Side-chain replacements in a nanobody against Serinicoccus sigma-70

Target, RNA polymerase subunit sigma-70 from Serinicoccus (possibly one domain of it): MARAARPVDEDFARFVGAHQHTLQRAAYLLCGDRELARDLTQEALTRTAQRWHRVRDGLPLAYARRILYTVNVDRWRRTGPEVLTDTPPERASSGDDAWATSLAIRDALQQLPPRVRAVVVLRYVEDLDVATTAQTLGISDGTVKSQTSDGIRRLRELLTEVRTDA

Starting nanobody: QVQLVESGGGVVQAGGSLRLSCAASGSPFLFLAMAWYRQAPGNVRRLVAAIKLANGATNYEDSVRGRFTISRDNAENTVSLQMNSLKPEDTAIYYCNVRAILLRLLRLYDSWGQGTQVTVSS

Co-folded model of the target and the binder:
């Protein structure tokens, strides 16, 4: 007979509720495809659930992030460069240029090499420091720094077409 | 959010010179362009000069071309406007503007300084 809700189920459900959107957003910026981002996020959460007792009292979000990156890199290696099937889901309905800028940023990120893109996303979107980013990606601090610089330079070049006129 | 500090305004005789400076701060932002605008009494705010940070390309309003020079200082987040051969028509409030993207929010910011008065007397 199954017992009533266990504490681990409640804690994990709370973790998912708090962080699922953050992980899915990172996945989307890494892979460029909304449906694939959902699948990558689900895989990362599933693997986190399997290890929940080991990671719950540490840094479970960092653990989930490492899985997300690893699964995406492994997928990219097996399938090669991803072809974007659909760009935005709809025309930007938000005021100002916020939505149009988000699409331009997504598209510019997809022009970066996958490792450079991952470094930029972890450093600037996830706001991880150099050391944590290096541990997550399995590379040196120096490589994180150089790939950050390269990514930012490339993003500025790709995003130069953003209007500067008032 | 981006913070802008402007300096260098004041009163000067026609034919004189002033140098405006604007420092932008705030992290983490990807800065795209910096610009100076001006607003004379009863008029709309108009572009005076802009510089794109990716390649250093500049753009000037026709009435200031050859007299004003926009440049970046060594700090990259600081822009200056050297204004030479000033005319009474240049009298206005000068505003620093920064265009930047905050990658964390995927958002374009179009941020303005508080303005600095330039008055050119005949």
């Amino acid at each position: 007979m199954a017992r009533a809700a266990r504490p681990v189920d409640e804690d994990f459900a709370r973790f998912v509720g708090a962080h699922q959107h953050t992980l899915q957003r990172a996945a989307y910026l890494l892979c460029g495809d909304r449906e694939l981002a959902r699948d990558l996020t689900q895989e990362a959460l599933t693997r986190t659930a399997q290890r929940w007792h080991r990671v719950r009292d540490g840094l479970p979000l960092a653990y989930a992030r490492r899985i997300l990156y690893t699964v995406n890199v492994d997928r990219w290696r097996r399938t090669g460069p991803e072809v974007l099937t659909d760009t935005p889901p709809e025309r930007a309905s938000s005021g100002d240029d916020a939505w149009a800028t988000s699409l331009a940023i997504r598209d510019a990120l997809q022009q970066l090499p996958p490792r450079v893109r991952a470094v930029v996303v972890l450093r600037y979107v996830e706001d991880l420091d150099v050391a944590t980013t290096a541990q997550t990606l399995g590379i040196s601090d120096g490589t994180v720094k150089s790939q950050t610089s390269d990514g930012i330079r490339r993003l500025r070049e790709l995003l130069t077409e953003v209007r500067t006129d008032a | 959010q981006v913070q802008l500090v402007e300096s260098g305004g004041g009163v000067v005789q026609a034919g004189g010179s002033l140098r405006l400076s604007c420092a932008a701060s705030g992290s983490p932002f990807l800065f795209l362009a910096m610009a100076w605008y001006r607003q004379a009494p009863g008029n709309v705010r108009r572009l005076v000069a802009a510089i794109k940070l990716a390649n250093g390309a500049t753009n000037y309003e026709d009435s200031v071309r050859g007299r004003f020079t926009i440049s970046r200082d060594n700090a990259e987040n600081t822009v200056s406007l050297q204004m030479n051969s000033l005319k009474p028509e240049d009298t206005a409030i000068y505003y620093c503007n920064v265009r930047a993207i905050l990658l964390r929010l995927l958002r374009l910011y179009d941020s303005w300084g508080q303005g600095t008065q330039v008055t050119v007397s005949s």

The site is mostly helical. It includes the target's nonpolar Leu29, Ile105, Leu109, Val125, Ile152, Leu155 and Leu159, along with Tyr124, Arg25 and Arg156. The nanobody meets it chiefly through CDR1 and CDR3. Residues are numbered sequentially along each chain, not by an antibody scheme. All structures and binding effects here are computed, and none is measured.

Round 1 changes arginine 99 to phenylalanine and leucine 108 to arginine, both in CDR3. All told, the variant is predicted to bind more weakly than the starting design, which is kept. Arg99 originally hydrogen-bonds to the target backbone at Arg163 and Asp165, and Leu108 rests against the target's Thr101. The variant cannot be placed reliably. Phenylalanine cannot make those bonds and arginine puts charge into a nonpolar contact, so either could be responsible.

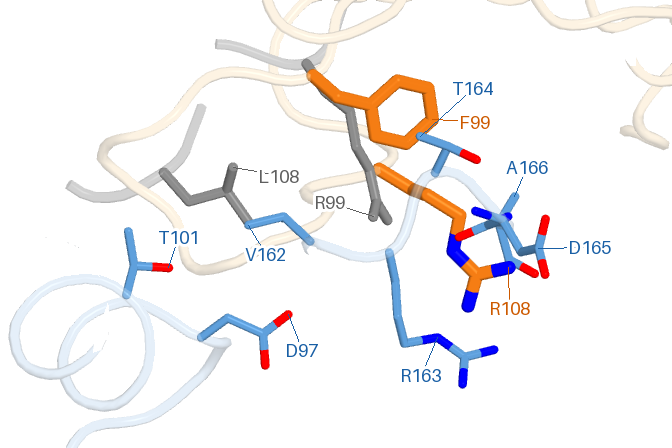
Arginine 99 to phenylalanine and leucine 108 to arginine, overlaid on the earlier pose near Thr101, Arg163 and Asp165, with old side chains gray, new ones orange and target residues blue. Dashes in these pictures mark polar contacts in a single prediction; the description keeps to bonds found in a majority of the models.

Round 2 changes alanine 33 to glycine in CDR1. The variant is a much stronger predicted binder and becomes the best design so far. Neither residue holds a steady contact with the target, but contacts elsewhere rearrange. The binder's Leu32 takes over from Leu30 against the target's Arg156, and Leu103 reaches the target's Leu109. The binder's Arg104 loses a backbone hydrogen bond to the target's Arg25, and their positive charges now sit close together. Glycine's flexibility may let the loop settle better, though the contacts do not establish this.

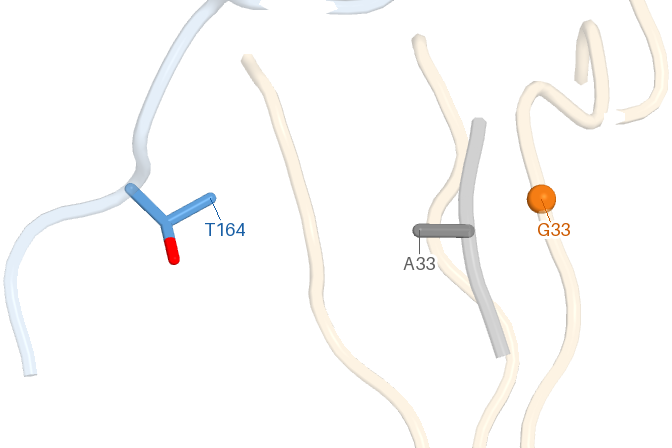
Alanine 33 to glycine, with the target's Thr164.

Round 3 changes lysine 52 to tyrosine in CDR2 and arginine 107 to tyrosine in CDR3. The pair renders the binder far less potent in the prediction and is dropped. Lys52 forms a salt bridge with the target's Glu161, and Arg107 only grazes the target's Ile105. No dependable pose emerges for the variant, so the effects of lost charge and added rings cannot be separated.

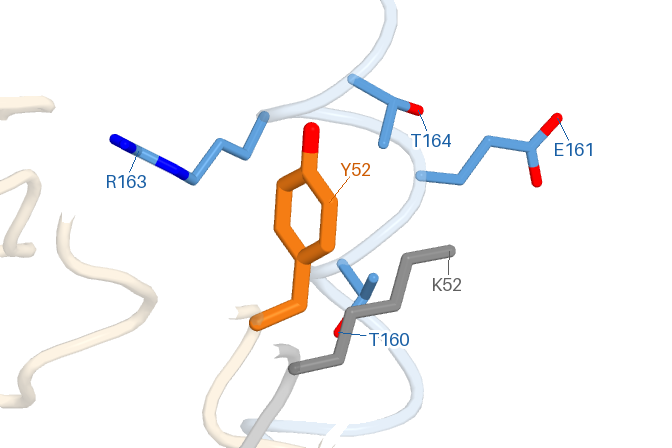
Lysine 52 to tyrosine, near the target's Thr160, Glu161 and Arg163.

Round 4 changes proline 28 to asparagine in CDR1. The variant behaves as a badly compromised binder in the model and is set aside. Pro28 lies against the target's Tyr124, whereas asparagine hydrogen-bonds to that residue's backbone. The binder's Leu30 regains the target's Arg156 but loses Ile152, and Leu103 leaves the target's Leu109. One hydrogen bond seems a poor trade for proline's rigidity and this nonpolar packing.

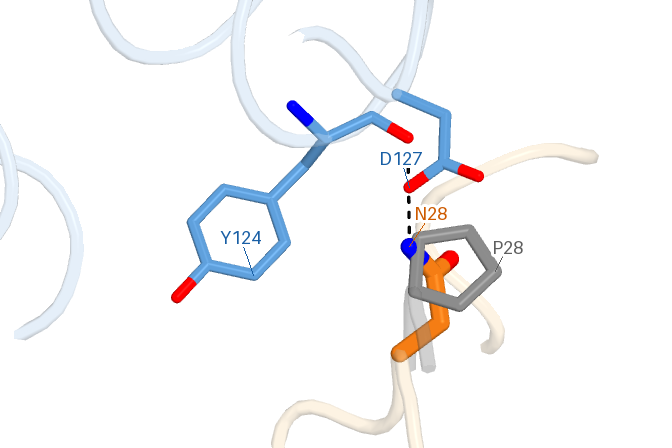
Proline 28 to asparagine, beside the target's Tyr124 and Asp127.

Round 5 changes leucine 53 to glutamine in CDR2 and leucine 103 to methionine in CDR3. Under these replacements, predicted affinity falls sharply, and neither is kept. Gln53 meets the target's Arg156 as leucine does. Met103 keeps the target's Tyr124 but exchanges Leu109 for Val125. The whole pose shifts, taking the binder's Pro28 off Tyr124 and bringing its Arg99 near the target's like-charged Arg163. That shift may explain the loss, but it cannot be assigned to one replacement.

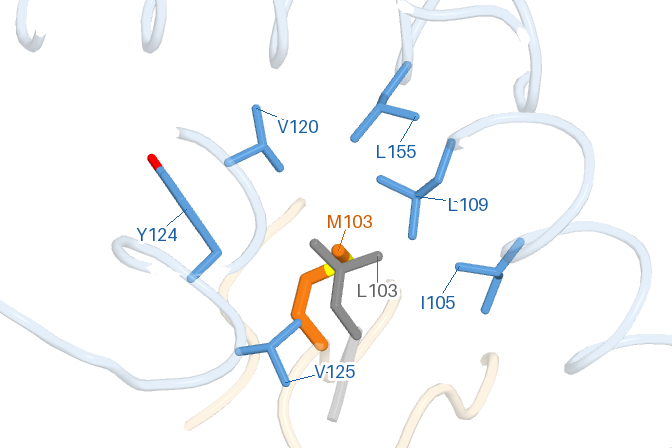
Leucine 103 to methionine, among the target's Leu109, Tyr124 and Val125.

Round 6 changes leucine 30 to tyrosine in CDR1. All told, the variant is predicted to bind far more weakly and is discarded. Leu30 nestles against the target's Ile152 and Leu155, and with tyrosine the model finds no reliable placement. A broad ring with a polar tip is probably a poor fit for this aliphatic patch.

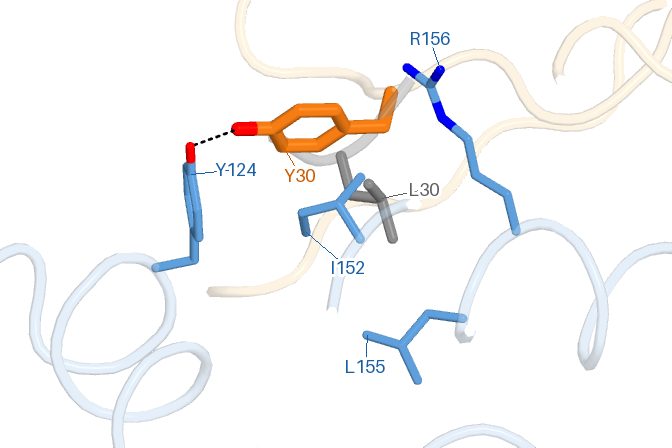
Leucine 30 to tyrosine, near the target's Ile152, Leu155 and Arg156.

Round 7 changes proline 28 to asparagine and, in CDR3, aspartate 110 to asparagine. The variant is a much weaker predicted binder than the best design so far, which stands. The pose moves, and neither asparagine finds a steady partner. Pro28's contact with the target's Tyr124 and Asp110's hydrogen bond to the target's Thr164 both disappear. Since the proline replacement is costly alone, this says little about position 110.

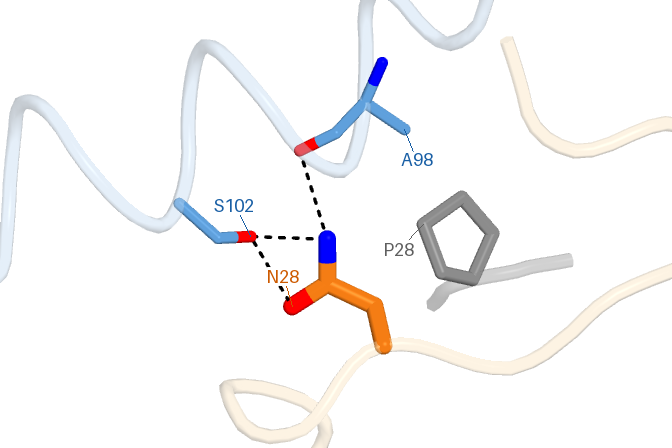
Proline 28 to asparagine, with the old binder overlaid on the new pose and the target's Ala98 and Ser102 drawn.

Round 8 changes leucine 30 to arginine. The replacement renders the binder far less potent in the prediction and is dropped. Leucine's fit against the target's Ile152 and Leu155 gives way to an uncertain pose. Arginine would bring positive charge to a nonpolar patch next to the target's Arg156. Together with the tyrosine result, this suggests a need for a moderately sized, wholly nonpolar side chain.

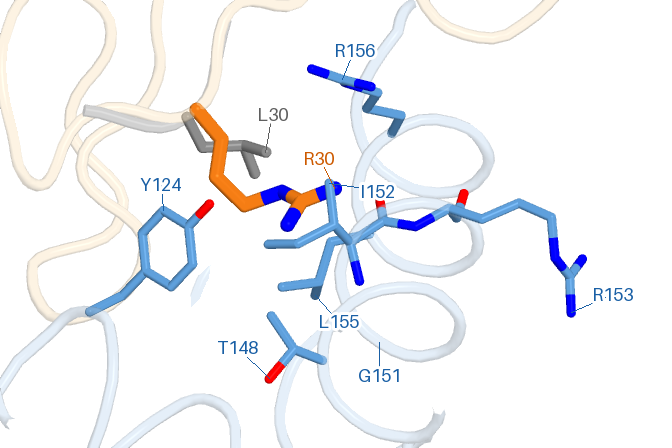
Leucine 30 to arginine, overlaid on the earlier pose near the target's Ile152, Leu155 and Arg156.

Round 9 changes leucine 32 to valine in CDR1 and tyrosine 109 to aspartate in CDR3. The variant behaves as a severely compromised binder in the model and is not kept. Leu32 spans the target's Arg156 and Leu159, while the shorter valine just brushes Arg156. The binder's Lys52 also loses its salt bridge. Binder position 109 has no steady target contact either way, so lost reach at 32 is the more visible explanation, although aspartate could disturb CDR3.

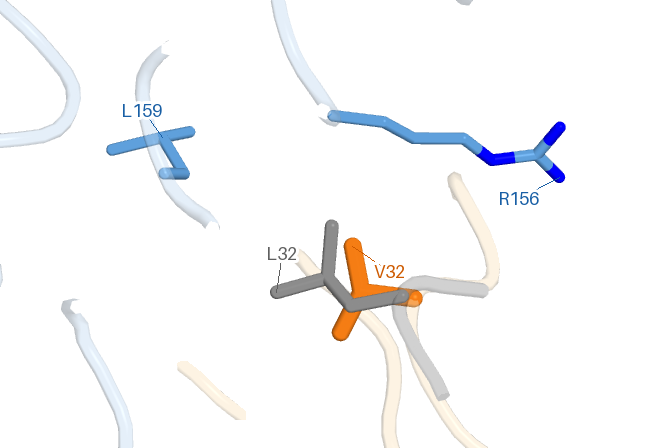
Leucine 32 to valine, with the target's Arg156 and Leu159.

Round 10 changes leucine 32 to glycine and aspartate 110 to glutamate. Under this pair, computed affinity drops steeply, and the best design so far stays. The variant has no trustworthy pose. Glycine removes the side chain that covers the target's Arg156 and Leu159, and the longer glutamate may not preserve the hydrogen bond to the target's Thr164. Either could contribute.

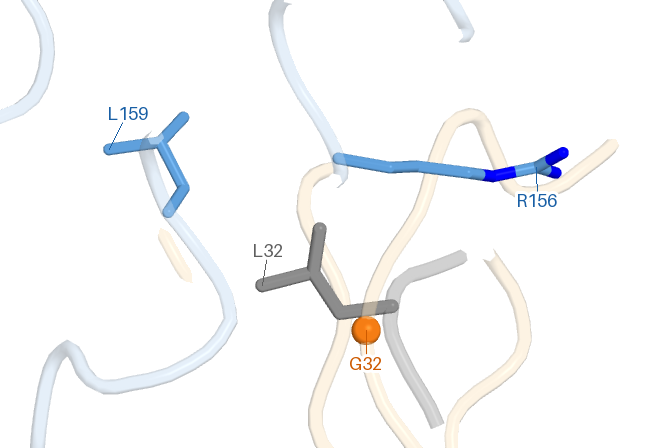
Leucine 32 to glycine, overlaid on the earlier pose beside the target's Arg156 and Leu159.

Round 11 changes phenylalanine 29 to serine in CDR1 and lysine 52 to glutamine. All told, the variant is predicted to bind more strongly, and both replacements carry forward. Binder position 29 only skims the target's Tyr124 with either side chain. Gln52 gives up the salt bridge with the target's Glu161 and leans on Thr160 instead. The salt bridge thus appears dispensable, but the contacts do not show which replacement brings the gain.

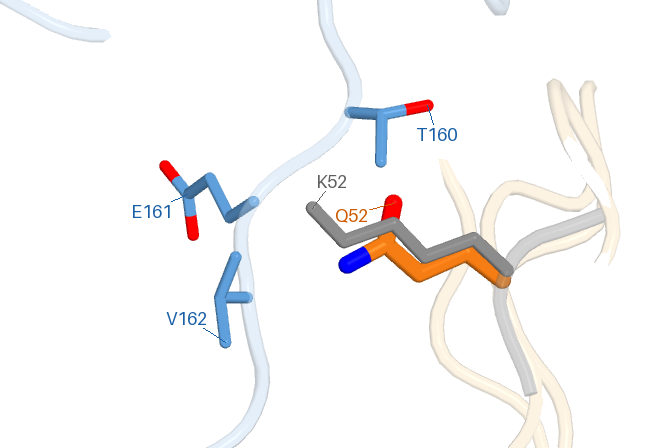
Lysine 52 to glutamine, near the target's Thr160, Glu161 and Val162.

Round 12 changes leucine 30 to arginine and alanine 35 to valine, both in CDR1. The variant is a far weaker predicted binder than the best design so far and is discarded. Beforehand, Leu30 sits against the target's Ile152 and Leu155, and Ala35 against its Arg163. Afterward, the binder cannot be placed with confidence. Arginine at 30 does this on its own in round 8, so the effect of valine remains unknown.

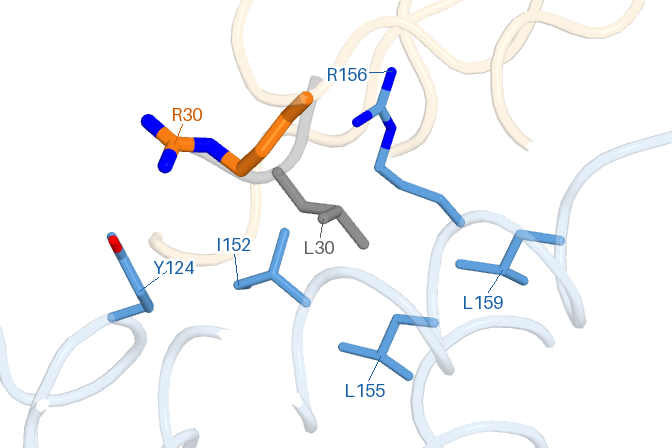
Leucine 30 to arginine, among the target's Tyr124, Ile152, Leu155 and Arg156.

Round 13 changes isoleucine 101 to tyrosine and leucine 103 to isoleucine, both in CDR3. The pair renders the binder much less potent in the prediction and is dropped. Ile101 contacts the target's Ile105 and Leu103 contacts its Leu109, but the variant yields no reliable pose. Tyrosine is the larger chemical change and may crowd the helix, though this round cannot separate the two.

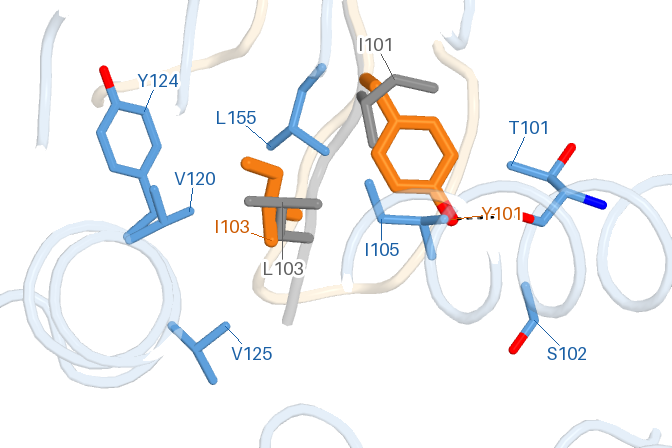
Isoleucine 101 to tyrosine and leucine 103 to isoleucine, near the target's Ile105, Tyr124 and Val125.

Round 14 changes phenylalanine 31 to valine in CDR1 and leucine 103 to isoleucine. The variant behaves as an improved binder in the model and becomes the best design so far. Position 31 keeps its hydrogen bond to the target's Arg156, which uses the binder's backbone and needs no ring. Ile103 touches the target's Leu109, Tyr124 and Val125, where leucine in the preceding design reaches only Leu109. This fuller packing may help, although valine could share the credit. The result also points to Tyr101 as the likelier problem in round 13.

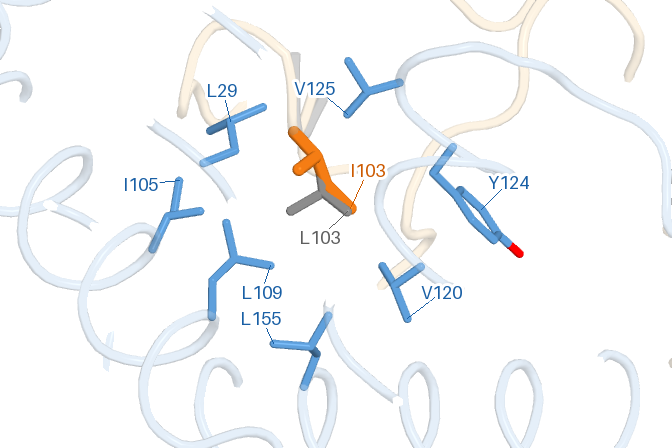
Leucine 103 to isoleucine, among the target's Leu109, Tyr124 and Val125.

Round 15 changes leucine 32 to isoleucine and leucine 53 to tyrosine. Under these replacements, predicted affinity declines, and both leucines stay. Both positions still meet the target's Arg156, but Ile32 no longer reaches the target's Leu159. Valine loses the same contact, which suggests that leucine's shape matters at 32, though Tyr53 may also carry a cost.

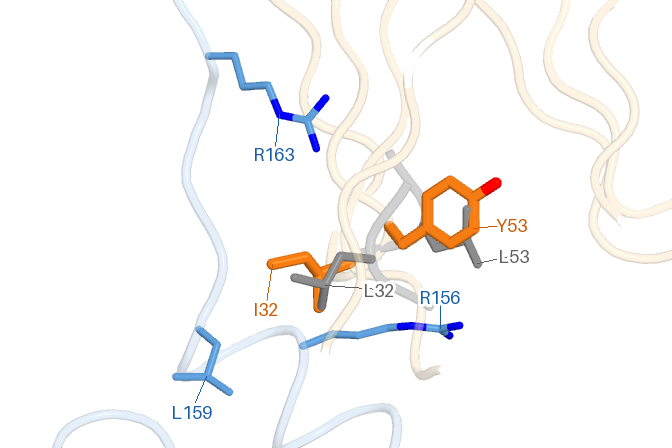
Leucine 32 to isoleucine and leucine 53 to tyrosine, with the target's Arg156, Leu159 and Arg163.

Round 16 changes leucine 106 to methionine in CDR3. All told, the variant is predicted to bind more weakly and is set aside. The binder's Leu106 fits among the target's Leu29, Ser102, Ile105 and Arg106. Methionine trades Arg106 for the target's Tyr28, while the binder's Leu108 gains the target's Arg163 and Ile103 slips off the target's Leu109. The branched leucine may seat CDR3 better than a flexible, unbranched chain.

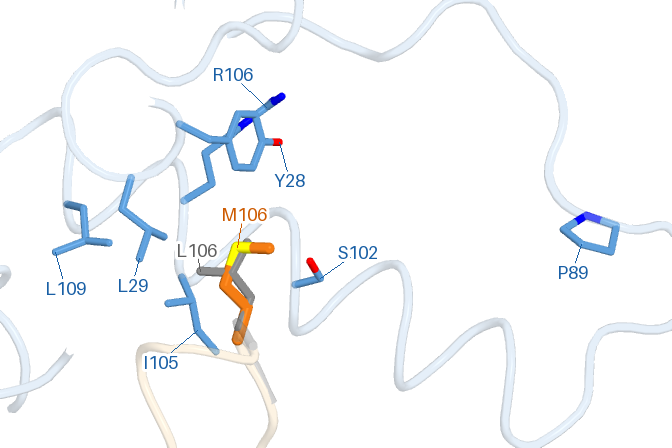
Leucine 106 to methionine, among the target's Tyr28, Leu29, Ser102, Ile105 and Arg106.

Round 17 changes serine 29 to phenylalanine and arginine 107 to tryptophan. The variant is a much weaker predicted binder than the best design so far and is not kept. Phe29 skims the target's Tyr124 as serine does, and Trp107 makes only glancing contact with the target's Arg91 and Ile105. The binder's Gly33 and Ala35 even gain contacts with the target's Arg163, so the contacts do not explain the loss.

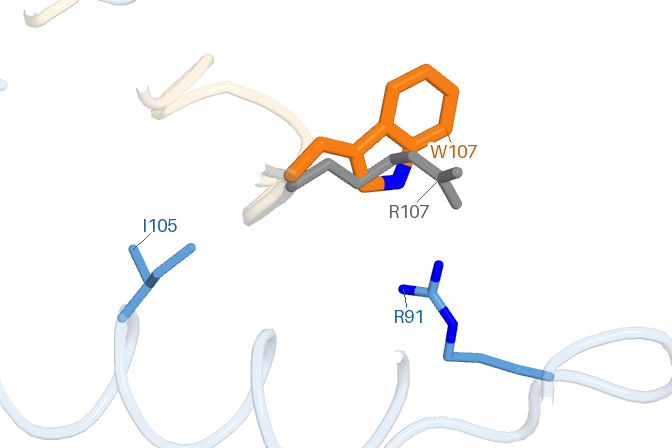
Arginine 107 to tryptophan, near the target's Arg91 and Ile105.

The best design overall comes from round 14. It carries phenylalanine 29 to serine, phenylalanine 31 to valine, alanine 33 to glycine, lysine 52 to glutamine and leucine 103 to isoleucine. It has a confidently modelled interface and is predicted to bind far more strongly than the start.

Final nanobody: QVQLVESGGGVVQAGGSLRLSCAASGSPSLVLGMAWYRQAPGNVRRLVAAIQLANGATNYEDSVRGRFTISRDNAENTVSLQMNSLKPEDTAIYYCNVRAILIRLLRLYDSWGQGTQVTVSS

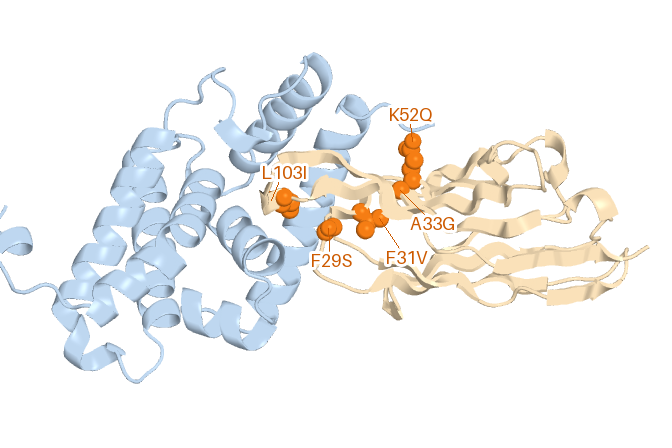
The final complex, with the target pale blue, the binder pale orange and the side chains that differ from the start as orange spheres.

The predictions favor a binder that meets this target with well-fitted aliphatic side chains. In CDR1, they favor proline at 28 against the target's Tyr124, leucine at 30 against Ile152 and Leu155, and leucine at 32 across Arg156 and Leu159. Glycine at 33 gives the clearest single gain. In CDR3, they favor isoleucine at 101 against the target's Ile105, isoleucine at 103 against Leu109, Tyr124 and Val125, and leucine at 106 between Leu29 and the helix bearing Ile105. Ser29, Val31 and Gln52 suit the binder, although each, like Ile103, is supported only as part of a pair.

The predictions argue against asparagine at binder position 28, tyrosine or arginine at 30, and methionine at 106. On evidence from paired replacements only, they also discourage shorter or differently branched side chains at 32 and aromatic rings at 101 and 107.